# Mutations in an antibody Fv against a Weissella cyclophilin-like protein

The target is a cyclophilin-like domain-containing protein from Weissella: MNVTMHLNLDSFEFELADSQVIDELVSKKKLKVTMLDHYGRLYEGDLAEAFSSDDLTTRDLVPGNLYYDIEDKRLVLPYELLKKMDKHYVHLAAAVDVEAFVAFLKQADQEIKLNCKL

The starting Fv, with heavy (H:) and light (L:) chains each numbered sequentially, is: VH: QVQLQQSGPRLVRPSQTLSLTCAISGDSITAHEAYQSWIRQSPSRGLEWLGRTLVNLEIRNDYAVSVKSRITVNPDTSRNQFTLQLNSVTPEDTALYYCAREVVTYEGGSEIEKYYWGQGTLVTVSS VL: QSALTQPASVSGSPGQSITISCTGTSSDVGGRNYVNWYQQHPDKAPKVLLYEVSKRPSGVSSRFSGSKSGNTASLTISGLQAEDQADYHCSSYANKKSIVFGGGTKLTVL

Structure prediction before any mutation:
Amino acid sequence: MNVTMHLNLDSFEFELADSQVIDELVSKKKLKVTMLDHYGRLYEGDLAEAFSSDDLTTRDLVPGNLYYDIEDKRLVLPYELLKKMDKHYVHLAAAVDVEAFVAFLKQADQEIKLNCKL
Amino acid sequence: QVQLQQSGPRLVRPSQTLSLTCAISGDSITAHEAYQSWIRQSPSRGLEWLGRTLVNLEIRNDYAVSVKSRITVNPDTSRNQFTLQLNSVTPEDTALYYCAREVVTYEGGSEIEKYYWGQGTLVTVSS
Amino acid sequence: QSALTQPASVSGSPGQSITISCTGTSSDVGGRNYVNWYQQHPDKAPKVLLYEVSKRPSGVSSRFSGSKSGNTASLTISGLQAEDQADYHCSSYANKKSIVFGGGTKLTVL
């Protein structure tokens, strides 16, 4: 249910959502992604492998949550509330301590390295 | 075609509030992931970013430290425009003021024009 | 006192290549990939030539290219033409929410 995600030298607990994308990521056991800030609103990082999904999608990004951009095959970590995005996203996980995690993202540099054992 | 049209006074007295308006045509202010910004230009300081607004569910503003205590940028989604208010102006605020819209799009094939600038408004602060 | 340092002027002859530098710090140009370049002709608004260090908007000639090394970004104009005579500005995010400009560079085409 919960996993520890490492972002640079810090760690945060996340509760995994019920999705096909998460099931596929769990089957690979490790997640290692370099994430880049995108205009002071979110971090995004490319995945090497595309996932097709029948999962429910959203165009709204809520801070403290992890998403998969199905069009561009990217992980997304918003730290601002963003509505009516141009893309569709599958919800993957939610931070247990949203306030602490969002504060970390707001103060982090351009690049963060996400590592997680699933 | 998207265009930004500026309006507002060209002469403002010291200590008063400078107010400028930027009207967006050809697109909605809430369309796309975009920032609406104010920039000014003077011989002594060159180009100077003043602040911006992002309009989504919440209105979010970012201001330059140099003017943060005096500036307000307000979107008006119903009129498809945004405004600059700069309080307590002095002659040092005399400049050519520009509004701008910056579309922050993903890579991946969008052919959206990303940057739009208004025509500029020369504002003189003088007695 | 511009936050980013540009040469005040550069010159070149038609057909040559020139490079304009924009130097900041590790917290802006060096640490972020959000350097923009603008071309400004007399009495006109600036026009974006490059964004995100090296990306060209639609309609901008491939003669304009950008790069970054350490804390210095560079605009290169190849095949210099008379209409390239203008002021050139750089900008960078200074943090996630603030933008700073360079002092500008006047390009003269001889």
């Amino acid at each position: 249910m919960n996993v520890t995600m490492h972002l640079n030298l810090d760690s945060f607990e996340f509760e995994l959502a019920d999705s096909q994308v998460i099931d596929e990521l769990v089957s690979k056991k490790k997640l290692k992604v370099t994430m880049l800030d995108h205009y002071g609103r979110l971090y995004e990082g490319d995945l090497a492998e595309a996932f097709s999904s029948d999962d429910l999608t959203t165009r709204d990004l809520v801070p403290g949550n992890l998403y998969y951009d199905i069009e561009d095959k990217r992980l997304v970590l918003p730290y601002e509330l963003l509505k009516k995005m141009d893309k569709h996203y599958v919800h993957l996980a939610a931070a247990v301590d949203v306030e602490a995690f969002v504060a970390f993202l707001k103060q982090a540099d351009q690049e963060i390295k996400l590592n997680c054992k699933l | 075609q998207v265009q930004l049209q500026q309006s507002g006074p060209r002469l403002v007295r010291p200590s008063q509030t400078l107010s400028l308006t930027c009207a967006i045509s050809g697109d909605s202010i809430t369309a796309h992931e975009a920032y609406q910004s104010w920039i000014r230009q003077s011989p002594s300081r060159g180009l100077e970013w003043l602040g911006r607004t992002l309009v989504n569910l919440e209105i979010r503003n970012d201001y330059a430290v140099s003017v943060k205590s005096r500036i307000t940028v307000n979107p008006d989604t119903s009129r498809n425009q945004f405004t600059l208010q700069l309080n307590s102006v002095t002659p040092e605020d005399t400049a050519l003021y520009y509004c701008a819209r910056e579309v922050v799009t993903y890579e991946g094939g969008s052919e959206i024009e990303k940057y739009y600038w208004g025509q500029g408004t020369l504002v003189t602060v003088s007695s | 006192q511009s936050a980013l340092t540009q040469p005040a002027s550069v010159s070149g002859s038609p057909g040559q290549s020139i490079t304009i530098s924009c130097t900041g710090t590790s917290s802006d140009v060096g640490g972020r990939n959000y350097v923009n370049w603008y071309q400004q002709h007399p009495d006109k608004a600036p026009k974006v030539l490059l964004y995100e260090v090296s990306k060209r908007p639609s309609g901008v000639s491939s003669r304009f290219s950008g790069s970054k090394s350490g804390n210095t970004a560079s605009l290169t104009i190849s095949g210099l033409q008379a209409e390239d005579q203008a002021d050139y500005h750089c900008s960078s995010y200074a943090n996630k929410k603030s933008i700073v400009f360079g002092g500008g560079t006047k390009l003269t085409v001889l």

All structures here are computed, and every statement about binding is a prediction drawn from a modeled interface, not a measurement.

1. Could glutamate in place of H:Tyr35 weaken the interaction with the target? Yes, it is predicted to weaken it greatly. In the starting design, this CDR-H1 tyrosine hydrogen-bonds to the backbone of the target's Tyr39. Glutamate is shorter and normally cannot donate a hydrogen bond, which may matter, but the mutant cannot be placed reliably on the target. The starting design remains the current lead.

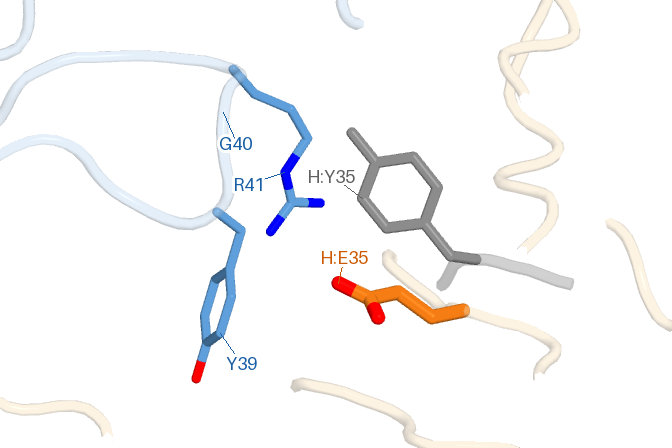
Glutamate (orange) in place of H:Tyr35 (gray), with target residues Tyr39, Gly40 and Arg41 in blue. Throughout, dashed lines are the polar contacts of just the one model drawn; only those that persist from model to model count as bonds in the text.

2. Would you keep or drop the mutant with aspartate in place of H:Glu107? Drop it; predicted binding suffers badly. The CDR-H3 glutamate only grazes the target's Asp72 and Lys87, and aspartate keeps the same charge on a shorter side chain. The mutant yields no trustworthy bound structure, and such faint original contacts do not explain the loss.

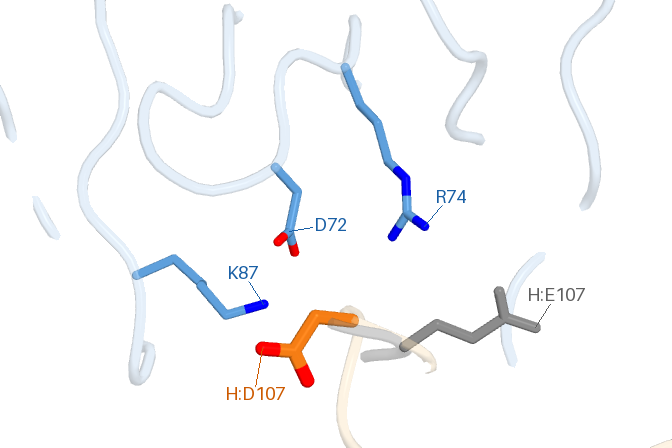
Aspartate in place of H:Glu107, with target residues Asp72, Arg74 and Lys87.

3. Does phenylalanine in place of L:Gly31 make the association less stable? No, the modeled association becomes far more stable, and this mutant becomes the current lead. Glycine in CDR-L1 scarcely reaches the target's Gln110, whereas the ring rests against both Gln110 and Leu36, probably burying more nonpolar surface. Nearby, L:Ser27 and L:Arg32 gain hydrogen bonds to the same patch, although H:Glu33 loses its packing with the target's Arg41.

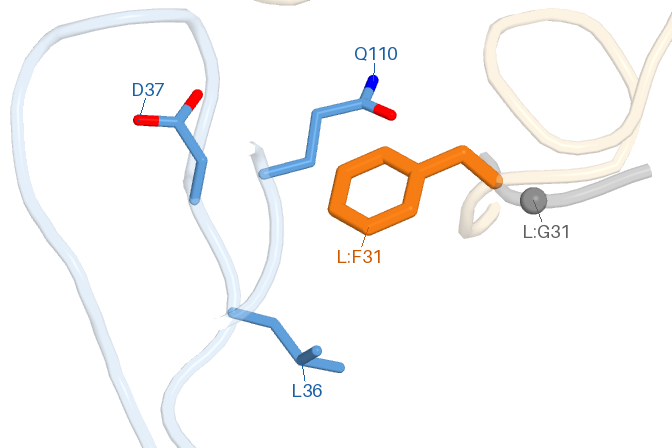
Phenylalanine in place of L:Gly31, with target residues Leu36, Asp37 and Gln110 and the earlier binder overlaid on the new pose.

4. Can you say whether isoleucine in place of H:Glu113 raises binding? It is predicted to, and the mutation is carried forward. Neither residue makes a lasting target contact from this CDR-H3 position, so the benefit seems indirect. Removing the charge may let neighboring loops settle differently: H:Glu33 again lies against the target's Arg41, and H:Arg52 takes over from H:Tyr35 in hydrogen-bonding to the target's Tyr39 backbone.

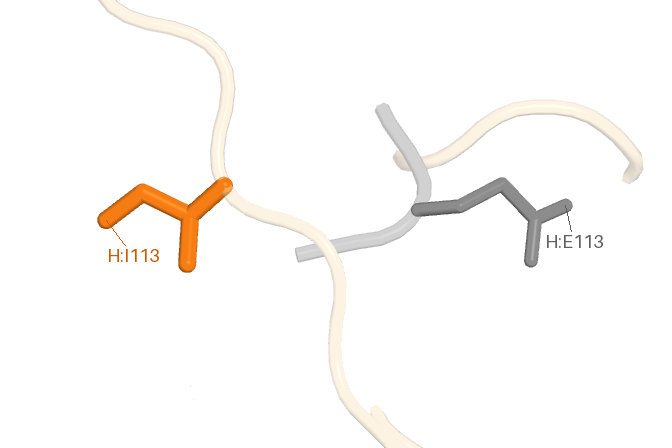
Isoleucine in place of H:Glu113, with the earlier binder overlaid and no target residue close enough to draw.

5. Could lysine in place of L:Phe31 weaken the interaction? Yes, a large weakening is expected, so phenylalanine stays. The ring covers the target's Leu36, Asp37 and Gln110, while lysine merely brushes Gln110. Neighboring L:Arg32 also loses its salt bridge to the target's Glu44. Taken with the glycine result, this suggests that the patch favors a broad nonpolar side chain.

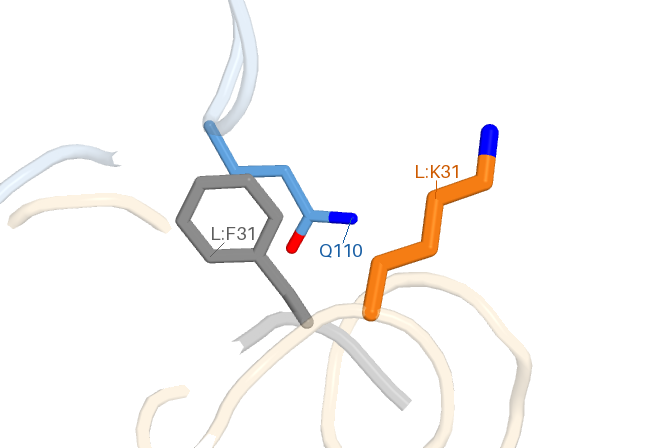
Lysine in place of L:Phe31, with target residue Gln110 and the earlier binder overlaid.

6. Would you keep or drop phenylalanine in place of H:Tyr106? Either would do; predicted binding hardly shifts, and the current lead retains tyrosine. Both CDR-H3 rings lie against the target's Asp86 and Lys87. Phenylalanine also reaches the target's Glu71 and Asp72, and its backbone hydrogen-bonds to Asp86, without a net benefit. The tyrosine hydroxyl appears dispensable here.

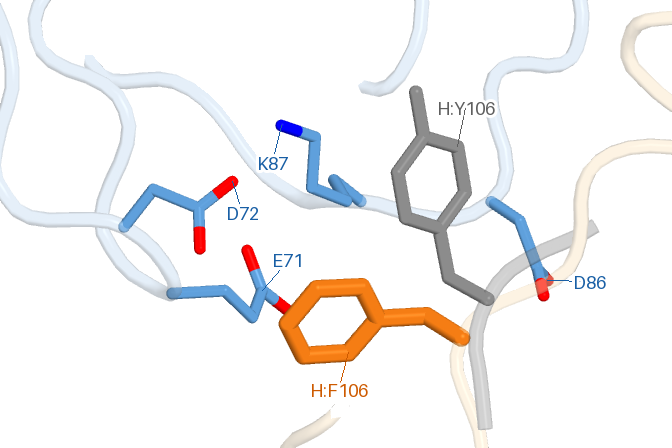
Phenylalanine in place of H:Tyr106, with target residues Glu71, Asp72, Asp86 and Lys87.

7. Does methionine in place of H:Arg52 make the association less stable? Yes, computed stability falls, and arginine is retained. This CDR-H2 arginine hydrogen-bonds to the target's Tyr39 backbone, whereas methionine finds no persistent contact. L:Tyr93 also loses its hydrogen bond to the target's Asp37. Methionine's side chain is long but has no hydrogen-bond donor, a likely reason for the decline.

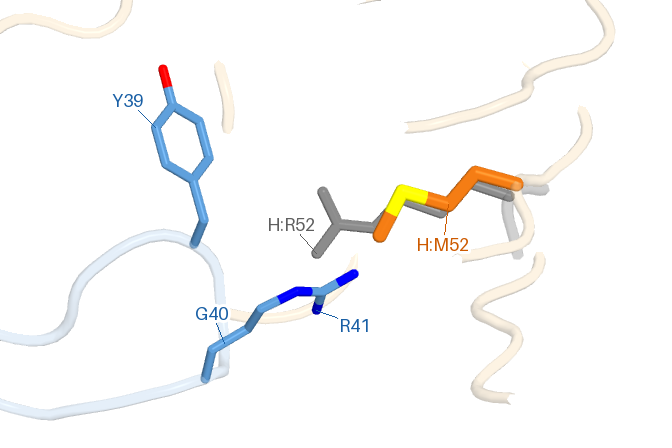
Methionine in place of H:Arg52, with target residues Tyr39, Gly40 and Arg41.

8. Does phenylalanine in place of H:Val104 raise binding? It does in the prediction, and this mutant becomes the current lead. Valine in CDR-H3 has no consistent contact at this stage, but the larger ring reaches the target's Tyr39. H:Ile113 now meets that tyrosine too, and H:Tyr35 regains its hydrogen bond to the Tyr39 backbone. Enclosing Tyr39 more fully plausibly outweighs the hydrogen bonds lost to the target's Asp37, Gly40 and Arg41.

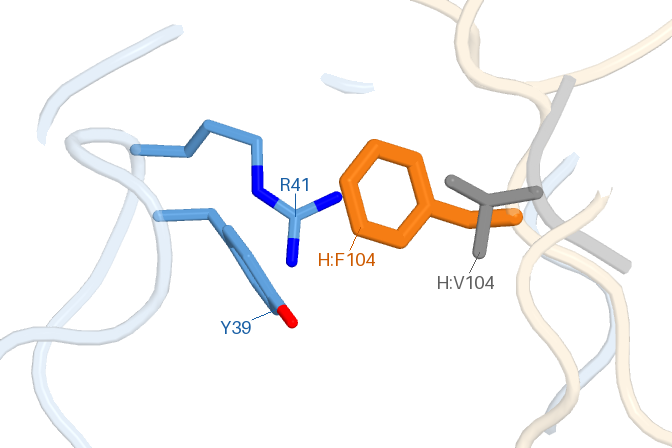
Phenylalanine in place of H:Val104, with target residues Tyr39 and Arg41.

9. Could serine in place of L:Arg32 weaken the interaction? Yes, weaker binding is predicted, so arginine stays. From CDR-L1, arginine lies along the target's Leu36, hydrogen-bonds to its Asp37 backbone and forms a salt bridge with its Glu44. Serine contacts only the target's Gln110. H:Glu111 also ends up near the like-charged Glu44, suggesting that arginine's reach and positive charge both suit this acidic spot.

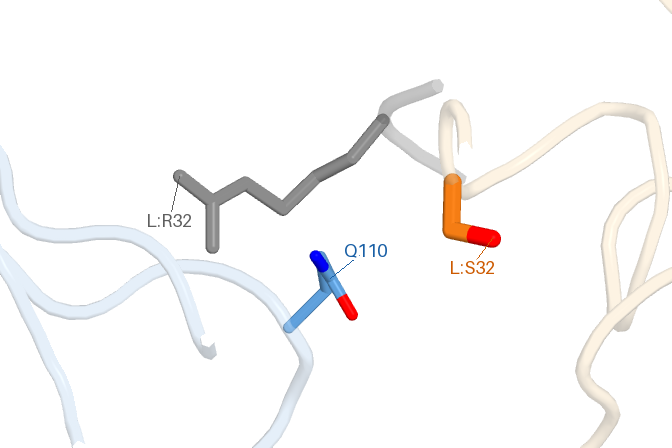
Serine in place of L:Arg32, with target residue Gln110 and the earlier binder overlaid.

10. Would you keep or drop tyrosine in place of L:Lys96? Drop it; modeled binding falls sharply. The CDR-L3 lysine hydrogen-bonds to the target's Tyr43 and to the backbone of its Leu105, Lys106 and Ala108, at the end of a helix. Tyrosine leans against the target's Tyr79 and Lys106 but makes none of those bonds. Exposed carbonyls at a helix end suit an ammonium group, which a bulky neutral ring probably cannot replace.

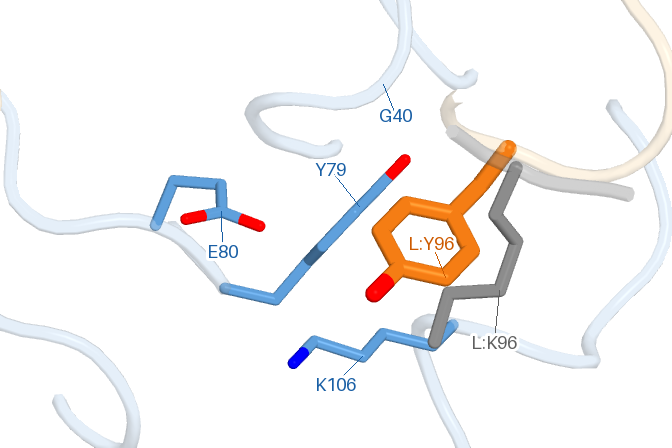
Tyrosine in place of L:Lys96, with target residues Gly40, Tyr79, Glu80 and Lys106 and the earlier binder overlaid.

11. Does leucine in place of H:Ile113 make the association less stable? No, predicted stability is about the same, and isoleucine remains. Both side chains sit against the target's Tyr39. They match in size and nonpolar character, so the exact branching seems unimportant at this CDR-H3 position.

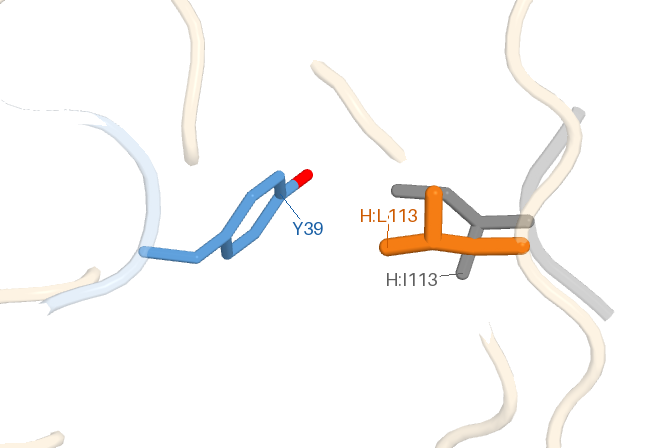
Leucine in place of H:Ile113, with target residue Tyr39.

12. Can you say whether phenylalanine in place of H:Glu33 raises binding? It is expected to, and the mutation joins the current lead. The CDR-H1 glutamate forms a salt bridge with the target's Arg41 and touches its Met85. Phenylalanine gives up that bridge and nestles against the target's Arg41, Glu80 and Leu82, while H:Asn56 and H:Leu57 gain contact with its Leu81 and Pro63, respectively. The new packing may be worth more than the ion pair.

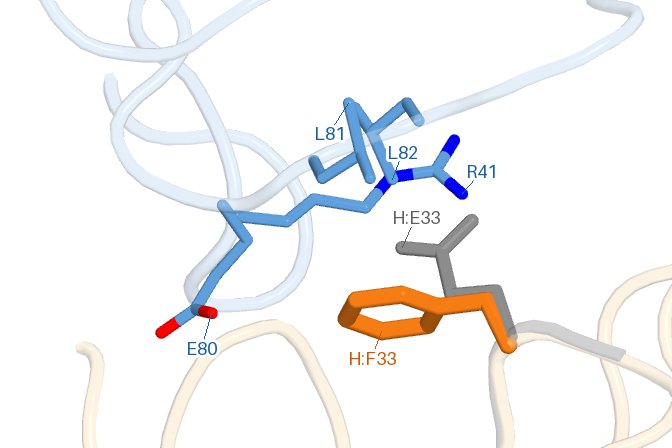
Phenylalanine in place of H:Glu33, with target residues Arg41, Glu80, Leu81 and Leu82 and the earlier binder overlaid.

13. Could lysine in place of H:Ser110 weaken the interaction? That is unlikely; predicted binding stays similar, and serine is kept. Either residue in CDR-H3 only skims the target's Asp86. Although lysine brings the opposite charge, no salt bridge forms, perhaps because the side chain stays mostly in water.

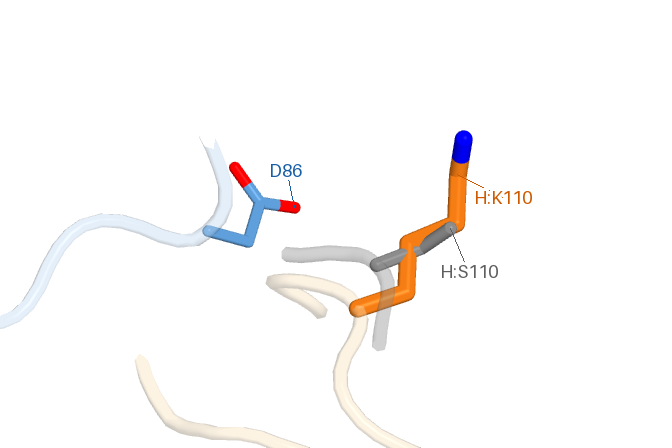
Lysine in place of H:Ser110, with target residue Asp86.

14. Would you keep or drop tryptophan in place of H:Tyr106? It makes little difference to computed binding, so tyrosine stays. In the current lead, tyrosine lies along the target's Lys84, Met85 and Asp86 and hydrogen-bonds to the Lys84 backbone. Tryptophan covers the same loop without that bond. Together with the phenylalanine mutant, this suggests that the position accepts a range of aromatic rings.

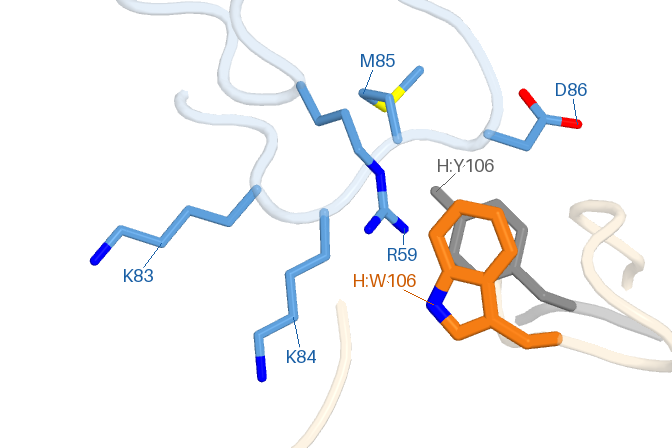
Tryptophan in place of H:Tyr106, with target residues Arg59, Lys83, Lys84, Met85 and Asp86.

15. Does arginine in place of H:Gly109 make the association less stable? No, modeled stability is essentially unchanged, and the current lead keeps glycine. Despite its length and positive charge, arginine makes only the marginal contact with the target's Asp86 that glycine does. This stretch of CDR-H3 probably lies at the rim of the interface, with room to spare.

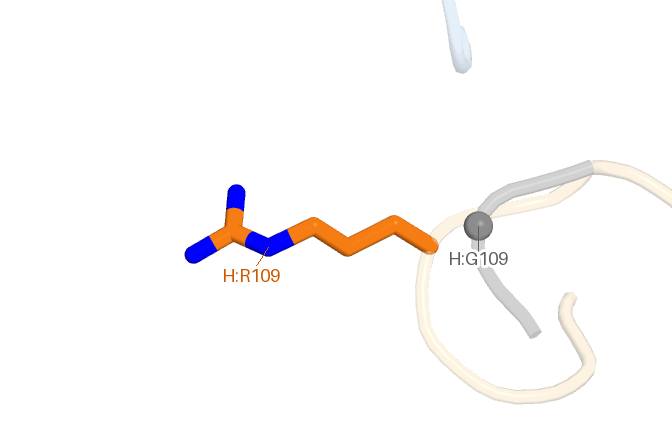
Arginine in place of H:Gly109, with no target residue close enough to draw.

16. Does lysine in place of H:Arg60 raise binding? It doesn't; it lowers predicted binding greatly, and arginine is retained. Both CDR-H2 residues form a salt bridge with the target's Glu80, but only arginine also hydrogen-bonds to its Gly40 backbone. H:Asn56, H:Leu57 and H:Tyr106 lose contacts as well. Arginine's forked guanidinium group may steady the interface by linking separate target loops, which charge alone would not ensure.

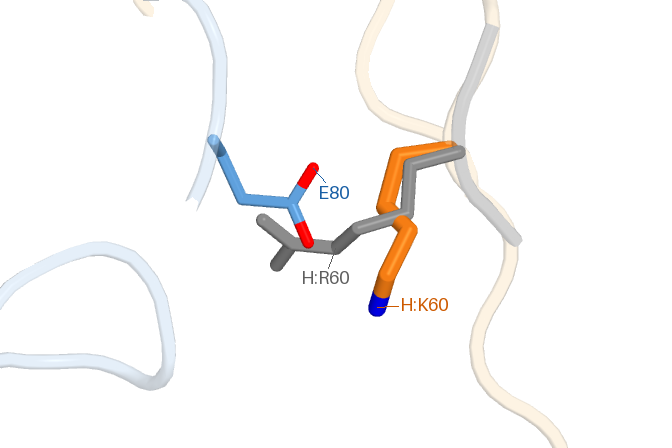
Lysine in place of H:Arg60, with target residue Glu80 and the earlier binder overlaid.

17. Could glutamate in place of H:Leu57 weaken the interaction? Probably not; binding is expected to stay similar, and leucine remains. This CDR-H2 leucine touches the target's Pro63 and Leu81, while glutamate keeps only Leu81. Meanwhile H:Asn56 trades its packing against Leu81 for a hydrogen bond to the target's Glu80, which may offset the lost nonpolar contact.

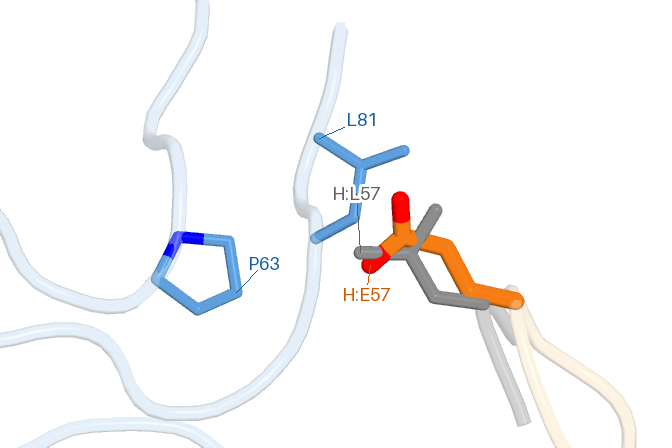
Glutamate in place of H:Leu57, with target residues Pro63 and Leu81.

The best design overall is mutant 12, which carries L:Phe31, H:Ile113, H:Phe104 and H:Phe33. Its interface is modeled with confidence, and it is predicted to bind far better than the starting design.

Its sequence is: VH: QVQLQQSGPRLVRPSQTLSLTCAISGDSITAHFAYQSWIRQSPSRGLEWLGRTLVNLEIRNDYAVSVKSRITVNPDTSRNQFTLQLNSVTPEDTALYYCAREVFTYEGGSEIIKYYWGQGTLVTVSS VL: QSALTQPASVSGSPGQSITISCTGTSSDVGFRNYVNWYQQHPDKAPKVLLYEVSKRPSGVSSRFSGSKSGNTASLTISGLQAEDQADYHCSSYANKKSIVFGGGTKLTVL

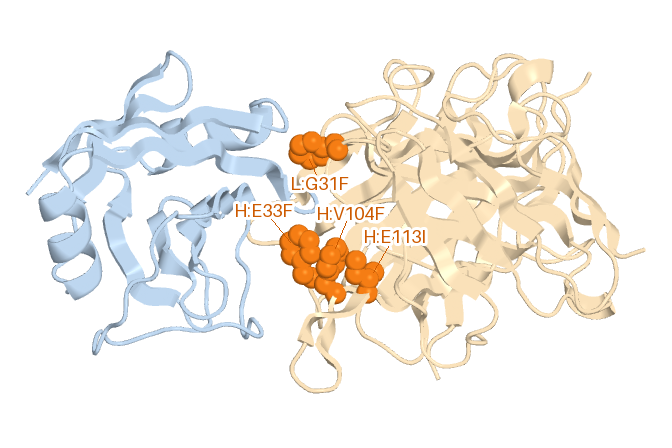
The whole final complex, with the target in pale blue, the binder in pale orange and side chains that differ from the start as orange spheres.

The predictions favor a binder that surrounds the target's Tyr39 with aromatic and nonpolar side chains: phenylalanine at H:104 and isoleucine or leucine at H:113. L:Tyr34, L:Glu52 and L:Tyr93 also contact that tyrosine, though their contributions are untested. Phenylalanine is likewise preferred at L:31, against the target's Leu36 and Gln110, and at H:33, against its Arg41, Glu80 and Leu82.

They also favor long hydrogen-bond donors that reach the target's backbone. These are lysine at L:96 for the helix end, tyrosine at H:35 for Tyr39 and Gly40, arginine at H:60 to link Gly40 with the Glu80 side chain, and arginine at L:32 to link Asp37 with the Glu44 side chain. Arginine is also preferred to methionine at H:52.

The changes to avoid, by these predictions, are those that remove such bonds, even a swap as mild as lysine for H:Arg60, along with glycine or lysine at L:31 and, for unclear reasons, aspartate at H:107. There appears to be more freedom in the choice of aromatic ring at H:106, in glutamate at H:57, and in positive charge at H:109 or H:110, none of which appreciably changes predicted binding.